The target is a DUF4476 domain-containing protein from Adineta steineri.

Target sequence: MNSYIFNNLINFSGKNGSIAEKLEIMKIAIGACGGITTSQLVQLMQFLPSDDDKLELAKTAYGYVRDPDSYYTNVGEAFSYDDTQAQLHAYIHRY

Starting antibody Fv, numbered sequentially along each chain: VH: EVQLVESGGGLVKPGGSLKLSCTASGFTFSLRFMSWVRQTPEKRLEWVAFINADSNLIYYPDTVKGRFTISRDNAENTLYLQMSSLKSEDTAIYYCARSNQFLMQYWGLGTTLTVSS VL: DIQMTQSPSSLSASLGGRVTITCKASQDVSKLLAWYQHKPGKGPRLLIHYTNKLHPGIPSRFSGSGSGRDYSFSISNLEPEDVATYYCLQYYNGSSFGAGTKLELK

Backbone model:
């Protein structure tokens, strides 16, 4: 994601507001901006209070990740629970 | 294993300055948000600073705003708290914490600041 | 700022028993409520986040519940290592801690 667009998104994510609204804006921005790095994705995940919300964002971002070799290592570290990390792994390998 | 080790606490006179350090290991420090939290002599916990991974999102409560500066060196896996214009009310144990925005997930052992004449 | 009212300030209970601690927020915190254990000479330990989610490695005898402004934390089958001070934290808007509850065993 372009650094100017990412900085605007990180500032929005840091403000008071609905978690559901933040999650939807993150998902829209990832889809509209033609990709995201795993570093950028992990930062966005840290504004989401639950592993369920983090997982939804990670699933949405998977097809847009520009550095896919770092995906499981960096994104997996952002979850609180090994079960959530296992759910992400199962989602990605369902094909 | 996540480890956070604070240092730099001591005895300072009112109006003085002190810089705290926190070294981190067991996680990718450069990707994680960090906070400072203090425990007063009355055993109250008070959040005092937050910094994101790139140091471009920083928050302070009004009680320390303008006097405290949080910073980080991602190459050295180190978090800092520069404190100035210190008051007796700043006497506390200061903890370094790895955080998701405002939730502290892992904490250090703390370093003690005493502000006394 | 969101103020947290934690009750009781102290309590004493028997080994193997159950205790409950409450926190009331000055406004709705949307389940963004955590519980910490703190022992002298150590850093605080996250027990529960998001009202009722156990942090990794925390035993299931610790539990939490609540919604809106009203939240509860319980310890069942009390053990000697549970002697500590316990704090709630809201993290909906900034970070605000309750005043703490000192737990002692009889």
């Amino acid at each position: 994601m372009n650094s100017y667009i990412f900085n605007n998104l990180i500032n929005f994510s840091g403000k008071n507001g609905s978690i559901a609204e933040k999650l939807e804006i993150m998902k829209i921005a990832i889809g509209a901006c033609g990709g995201i790095t795993t570093s950028q994705l992990v930062q966005l995940m840290q504004f989401l209070p639950s592993d369920d919300d983090k997982l939804e964002l990670a699933k949405t971002a998977y097809g847009y990740v520009r550095d896919p070799d770092s995906y499981y290592t960096n994104v997996g570290e952002a979850f609180s629970y090994d079960d959530t990390q296992a759910q992400l792994h199962a989602y990605i390998h369902r094909y | 294993e996540v480890q956070l080790v604070e240092s730099g606490g001591g005895l300072v006179k009112p109006g003085g300055s002190l810089k705290l350090s926190c070294t981190a290991s067991g996680f990718t420090f450069s990707l994680r948000f960090m906070s400072w939290v203090r425990q007063t002599p009355e055993k109250r916990l008070e959040w005092v600073a937050f910094i994101n991974a790139d140091s471009n999102l920083i928050y302070y409560p009004d009680t320390v705003k303008g006097r405290f500066t949080i910073s980080r060196d991602n190459a050295e896996n180190t978090l800092y708290l520069q404190m100035s214009s210190l008051k007796s009310e700043d006497t506390a144990i200061y903890y370094c914490a790895r955080s998701n925005q405002f939730l502290m997930q892992y904490w250090g052992l703390g370093t003690t600041l005493t502000v006394s004449s | 700022d969101i103020q947290m009212t934690q009750s009781p300030s102290s309590l004493s209970a028997s080994l193997g028993g159950r205790v409950t601690i409450t926190c009331k927020a000055s406004q709705d915190v949307s389940k963004l409520l955590a519980w910490y254990q703190h022992k002298p000479g150590k850093g605080p330990r996250l027990l529960i986040h998001y009202t009722n989610k156990l942090h990794p490695g925390i035993p299931s005898r610790f539990s939490g519940s609540g919604s809106g402004r009203d939240y509860s934390f319980s310890i069942s089958n009390l053990e000697p290592e549970d002697v500590a001070t316990y704090y709630c934290l809201q993290y909906y808007n900034g970070s605000s801690f309750g005043a703490g509850t000192k737990l002692e065993l009889k």

Every structure and every effect on binding described here comes from computation rather than experiment.

The first mutant carries heavy-chain R32T in CDR-H1, where the arginine packs against target Q46 and hydrogen bonds to the backbone of target E77. Once R32T is made, the predicted interaction is severely undermined relative to the starting design, which serves as the reference. No reliable pose emerges, but threonine is probably too short to span these two sites.

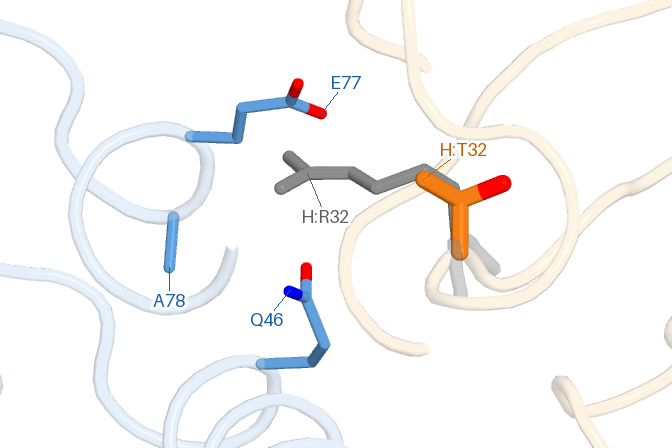
Heavy-chain R32T is shown with target Q46, E77 and A78, with the old side chain gray, the new one orange and target residues blue. In every panel, a dashed line is a polar contact in that particular model; the description keeps to bonds found in a majority of the models.

Heavy-chain D54L replaces a CDR-H2 aspartate that hydrogen bonds to target Q43. The binder bearing D54L is predicted to perform like the reference, which is kept. Leucine only grazes target F6 and Q43, and light-chain Y50 loses its packing on target S50. The aspartate's hydrogen bond appears dispensable.

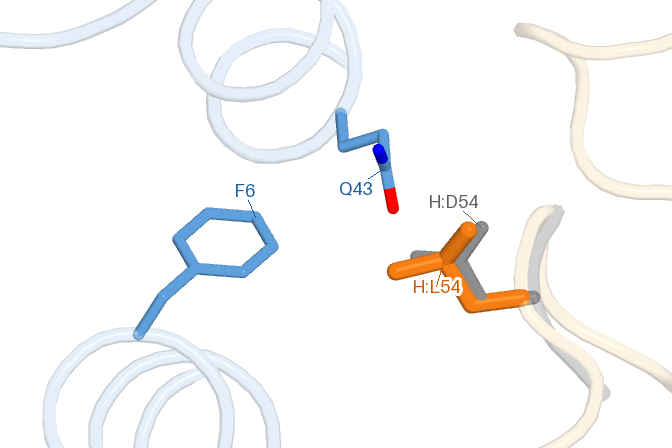
Heavy-chain D54L is shown with target F6 and Q43.

Heavy-chain F33, in CDR-H1, packs against target Q43, Q46 and F47, and its backbone hydrogen bonds to Q46. With F33N, computed binding deteriorates sharply. Asparagine keeps the Q46 contacts but loses the others, and a new hydrogen bond from heavy-chain N100 to the target L48 backbone does not compensate. A small amide probably cannot cover the surface that the phenyl ring fits.

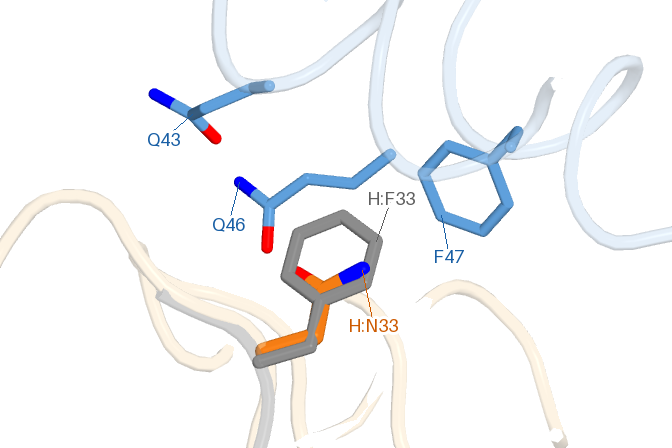
Heavy-chain F33N is shown with target Q43, Q46 and F47.

Light-chain Y92D changes a CDR-L3 tyrosine that has no steady contact with the target. Once Y92D is made, the predicted interaction is strengthened, and this mutant becomes the reference. The aspartate merely brushes target N16, too little contact to explain the gain.

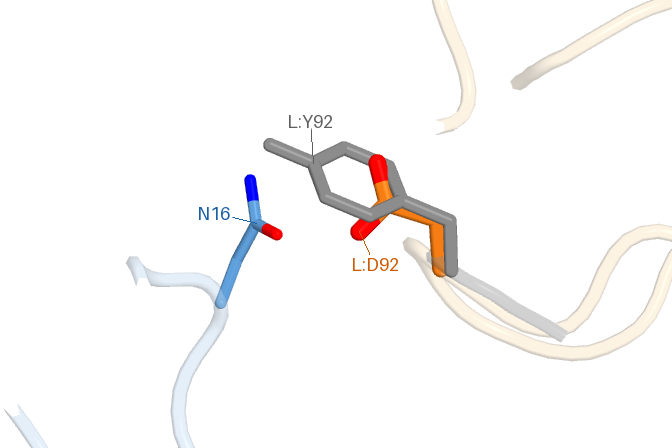
Light-chain Y92D is shown with target N16.

Heavy-chain R32G removes the side chain that links target Q46 to the E77 backbone. The binder bearing R32G is predicted to fall far below the reference. Its pose is uncertain, though glycine cannot supply the arginine's contacts and may also loosen the loop.

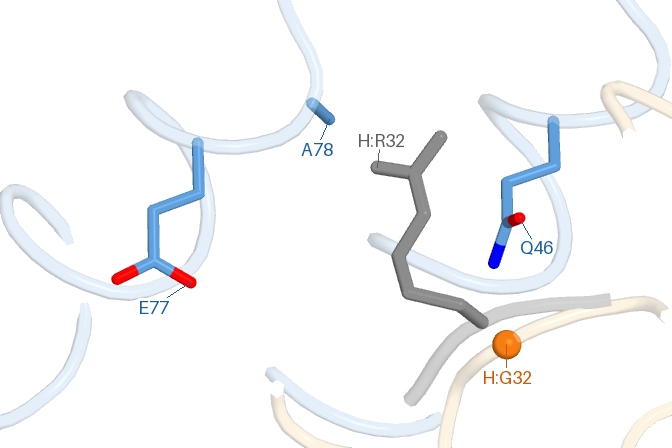
Heavy-chain R32G is shown with target Q46, E77 and A78.

Heavy-chain R32N offers a short amide in place of the same arginine and its contacts with target Q46 and E77. Modelled binding deteriorates greatly. Asparagine scarcely reaches either residue, and heavy-chain L31 and F33 lose their backbone hydrogen bonds to Q46. The long side chain thus seems to help seat its neighbors too.

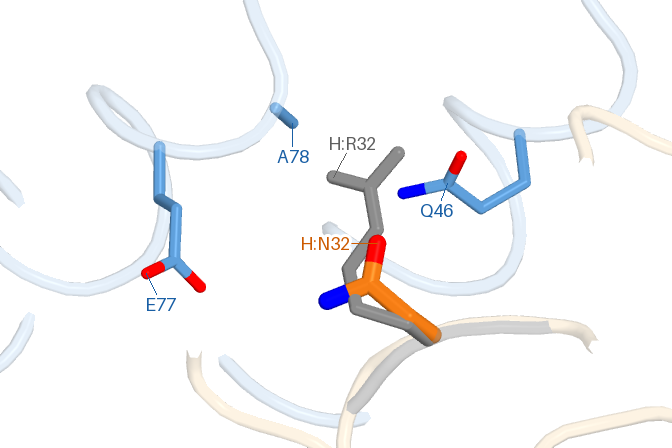
Heavy-chain R32N is shown with target Q46, E77 and A78.

Heavy-chain F27, in CDR-H1, makes only glancing contact with target E77. Once F27K is made, the predicted interaction is badly undermined, and no dependable pose is found. A lysine near a glutamate might look attractive, but phenylalanine here commonly packs into the antibody and supports the loop, a role lysine would probably fill poorly.

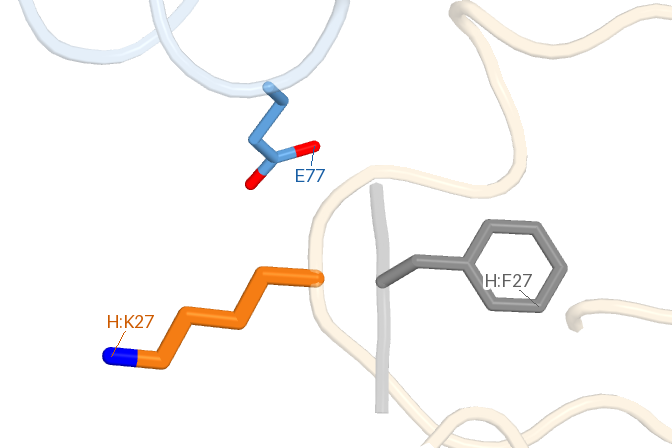
Heavy-chain F27K, laid onto the earlier design's pose, is shown with target E77.

Heavy-chain F33Q exchanges the ring lying against target Q43, Q46 and F47 for a flexible amide. This binder is predicted to underperform the reference by a wide margin. Like asparagine, glutamine retains only the Q46 contacts. Hydrogen bonds from heavy-chain N52 to target Q43 and between the backbones of heavy-chain Q101 and target Q46 also disappear, as does light-chain Y50's packing on target P49. The ring's fit apparently steadies the surrounding interface.

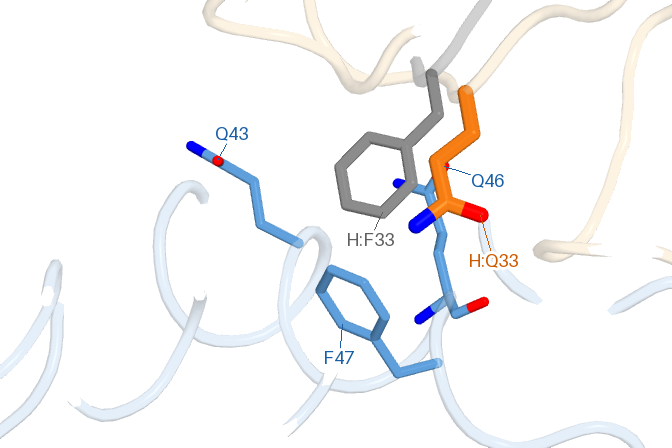
Heavy-chain F33Q is shown with target Q43, Q46 and F47.

Light-chain L54, in CDR-L2, hydrogen bonds to target Y81 through its backbone. With L54A, computed binding holds steady, and the edit is not carried forward. Heavy-chain T28 loses its backbone bond to target E77, but alanine keeps the bond to Y81, which likely explains why the shorter side chain is tolerated.

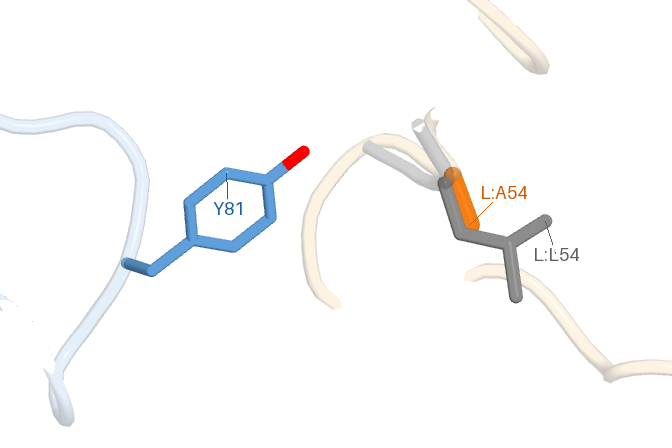
Light-chain L54A is shown with target Y81.

Heavy-chain R32Q puts a fairly long, neutral side chain where arginine contacts target Q46 and the E77 backbone. Once R32Q is made, the predicted interaction is weakened, though less drastically than with threonine, glycine or asparagine. Glutamine hydrogen bonds to Q46 but misses E77. Its length probably recovers part of arginine's role, without the full reach or positive charge.

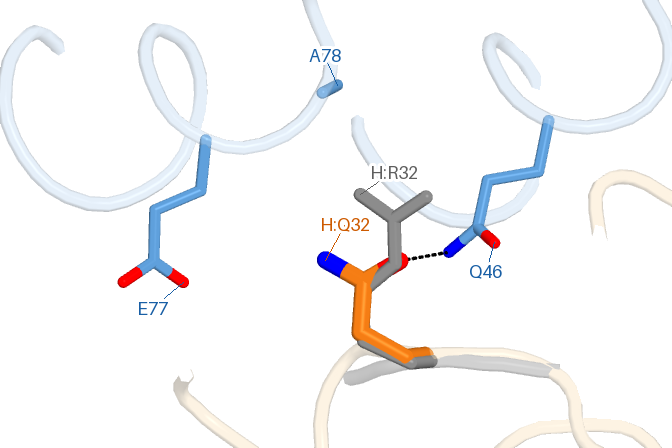
Heavy-chain R32Q is shown with target Q46, E77 and A78.

Heavy-chain A53L enlarges a CDR-H2 alanine that rests against target Q43. The binder bearing A53L is predicted to do far worse than the reference. Leucine still packs on Q43, while heavy-chain D54 loses its hydrogen bond to that residue. Since D54L gives up that bond at little cost, crowding is the likelier cause.

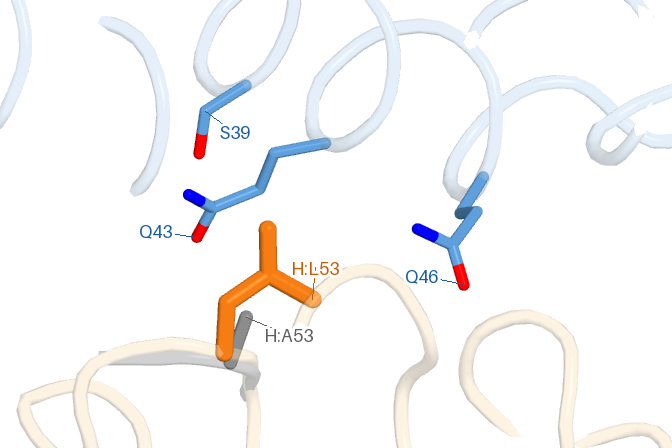
Heavy-chain A53L is shown with target S39, Q43 and Q46.

Heavy-chain Q105, in CDR-H3, lightly touches target S80. With Q105Y, modelled binding deteriorates steeply. Tyrosine only skims target P49, K54 and S80. Elsewhere, heavy-chain Y59 gains packing on target G14, and heavy-chain T28 loses its backbone bond to target E77. The bulky ring may shift the binder, although these changes do not explain so large a loss.

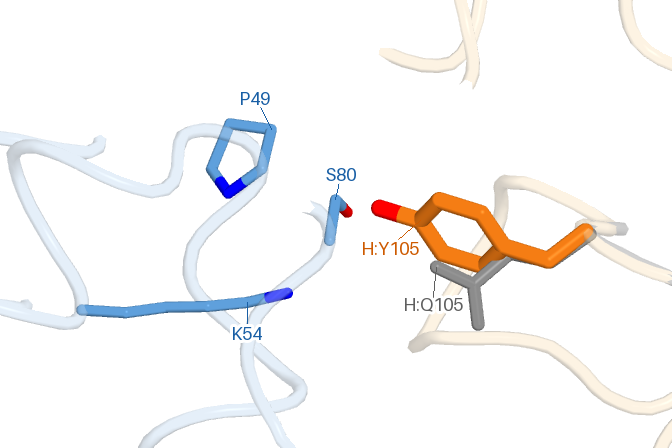
Heavy-chain Q105Y is shown with target P49, K54 and S80.

Light-chain G94Y adds a ring at a CDR-L3 position with no lasting target contact. Once G94Y is made, the predicted interaction is strengthened, and the mutant, which retains Y92D, becomes the reference. The tyrosine makes no steady target contact either. However, heavy-chain N100 gains hydrogen bonds to target K54 and the target L48 backbone, while light-chain Y50 stops packing on target P49. The benefit may be indirect, arising from how the loops settle together.

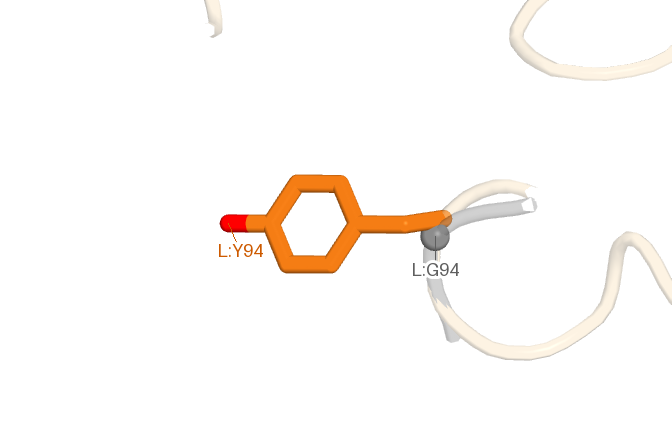
Light-chain G94Y is shown, with no target residue close enough to be drawn.

Heavy-chain D54K reverses the charge of the residue that hydrogen bonds to target Q43. This binder is predicted to underperform the reference greatly, and it cannot be placed with confidence. Because neutral leucine is tolerated, lysine's positive charge or length is a likelier culprit than the missing aspartate.

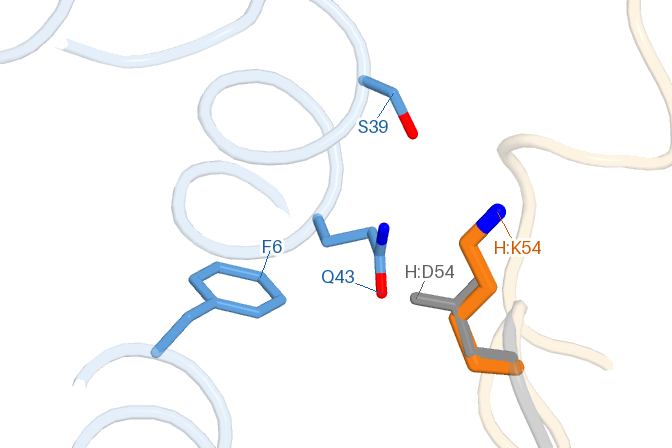
Heavy-chain D54K is shown with target F6, S39 and Q43.

Heavy-chain F33W sets a larger aromatic group where phenylalanine meets target Q43, Q46 and F47. Computed binding deteriorates drastically, leaving no trustworthy pose. Together with the amide mutants, this suggests a site that needs a nonpolar ring but has no room for an indole.

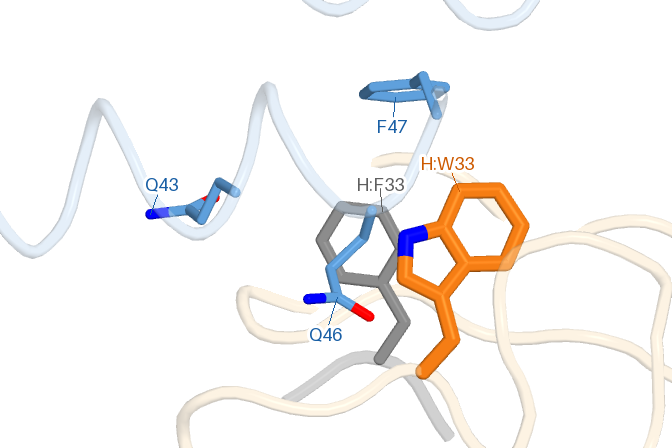
Heavy-chain F33W is shown with target Q43, Q46 and F47.

Heavy-chain S99T adds a methyl group to a CDR-H3 serine in marginal contact with target Q46. Once S99T is made, the predicted interaction is strengthened, and the edit is kept. Threonine's contact with Q46 is just as marginal, so the contacts do not account for the gain. Its branched side chain may steady the loop that carries heavy-chain N100 and Q101.

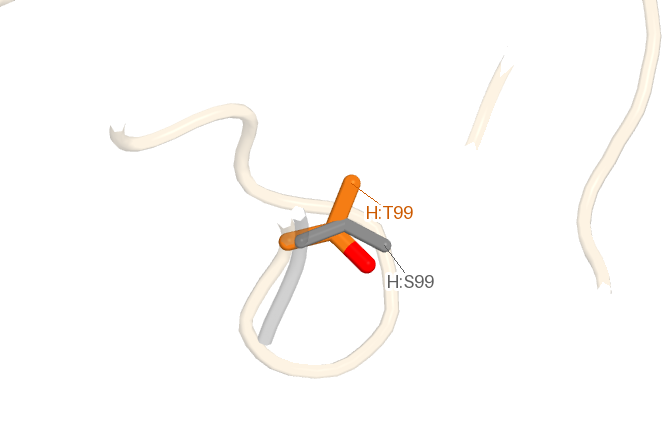
Heavy-chain S99T is shown, with no target residue close enough to be drawn.

The best design overall combines light-chain Y92D and G94Y with heavy-chain S99T. It has a confidently modelled interface and is predicted to bind far better than the starting design.

Final sequence: VH: EVQLVESGGGLVKPGGSLKLSCTASGFTFSLRFMSWVRQTPEKRLEWVAFINADSNLIYYPDTVKGRFTISRDNAENTLYLQMSSLKSEDTAIYYCARTNQFLMQYWGLGTTLTVSS VL: DIQMTQSPSSLSASLGGRVTITCKASQDVSKLLAWYQHKPGKGPRLLIHYTNKLHPGIPSRFSGSGSGRDYSFSISNLEPEDVATYYCLQYDNYSSFGAGTKLELK

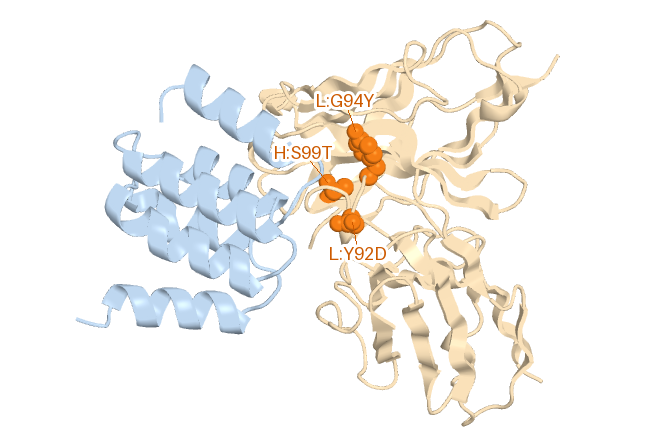
The whole final complex is shown with the target pale blue, the binder pale orange and the side chains that differ from the start as orange spheres.

The predictions favor a binder centered on the target helix bearing Q43, Q46 and F47. Heavy-chain position 33 needs phenylalanine's size and nonpolar face against these residues, and position 32 needs a long hydrogen-bond donor, with arginine the best of those tried, to join target Q46 to the E77 backbone. Heavy-chain L31, N100 and Q101 also hydrogen bond to Q46, and N100 reaches target L48 and K54. Farther out, heavy-chain T28 bonds to target E77, while light-chain H49, L54 and P56 engage target Y81. Of these supporting positions only light-chain 54 is tested, and it accepts alanine.

The models favor keeping heavy-chain A53 small, F27 aromatic and position 54 as aspartate or leucine. They disfavor shortening heavy-chain R32, replacing F33 with an amide or tryptophan, placing lysine at heavy-chain 27 or 54, and adding bulk at heavy-chain 53 or 105. The predicted gains come from residues with little or no target contact: aspartate at light-chain 92, tyrosine at light-chain 94 and threonine at heavy-chain 99. For this target, the predictions favor preserving the central contacts and adjusting the loops around them.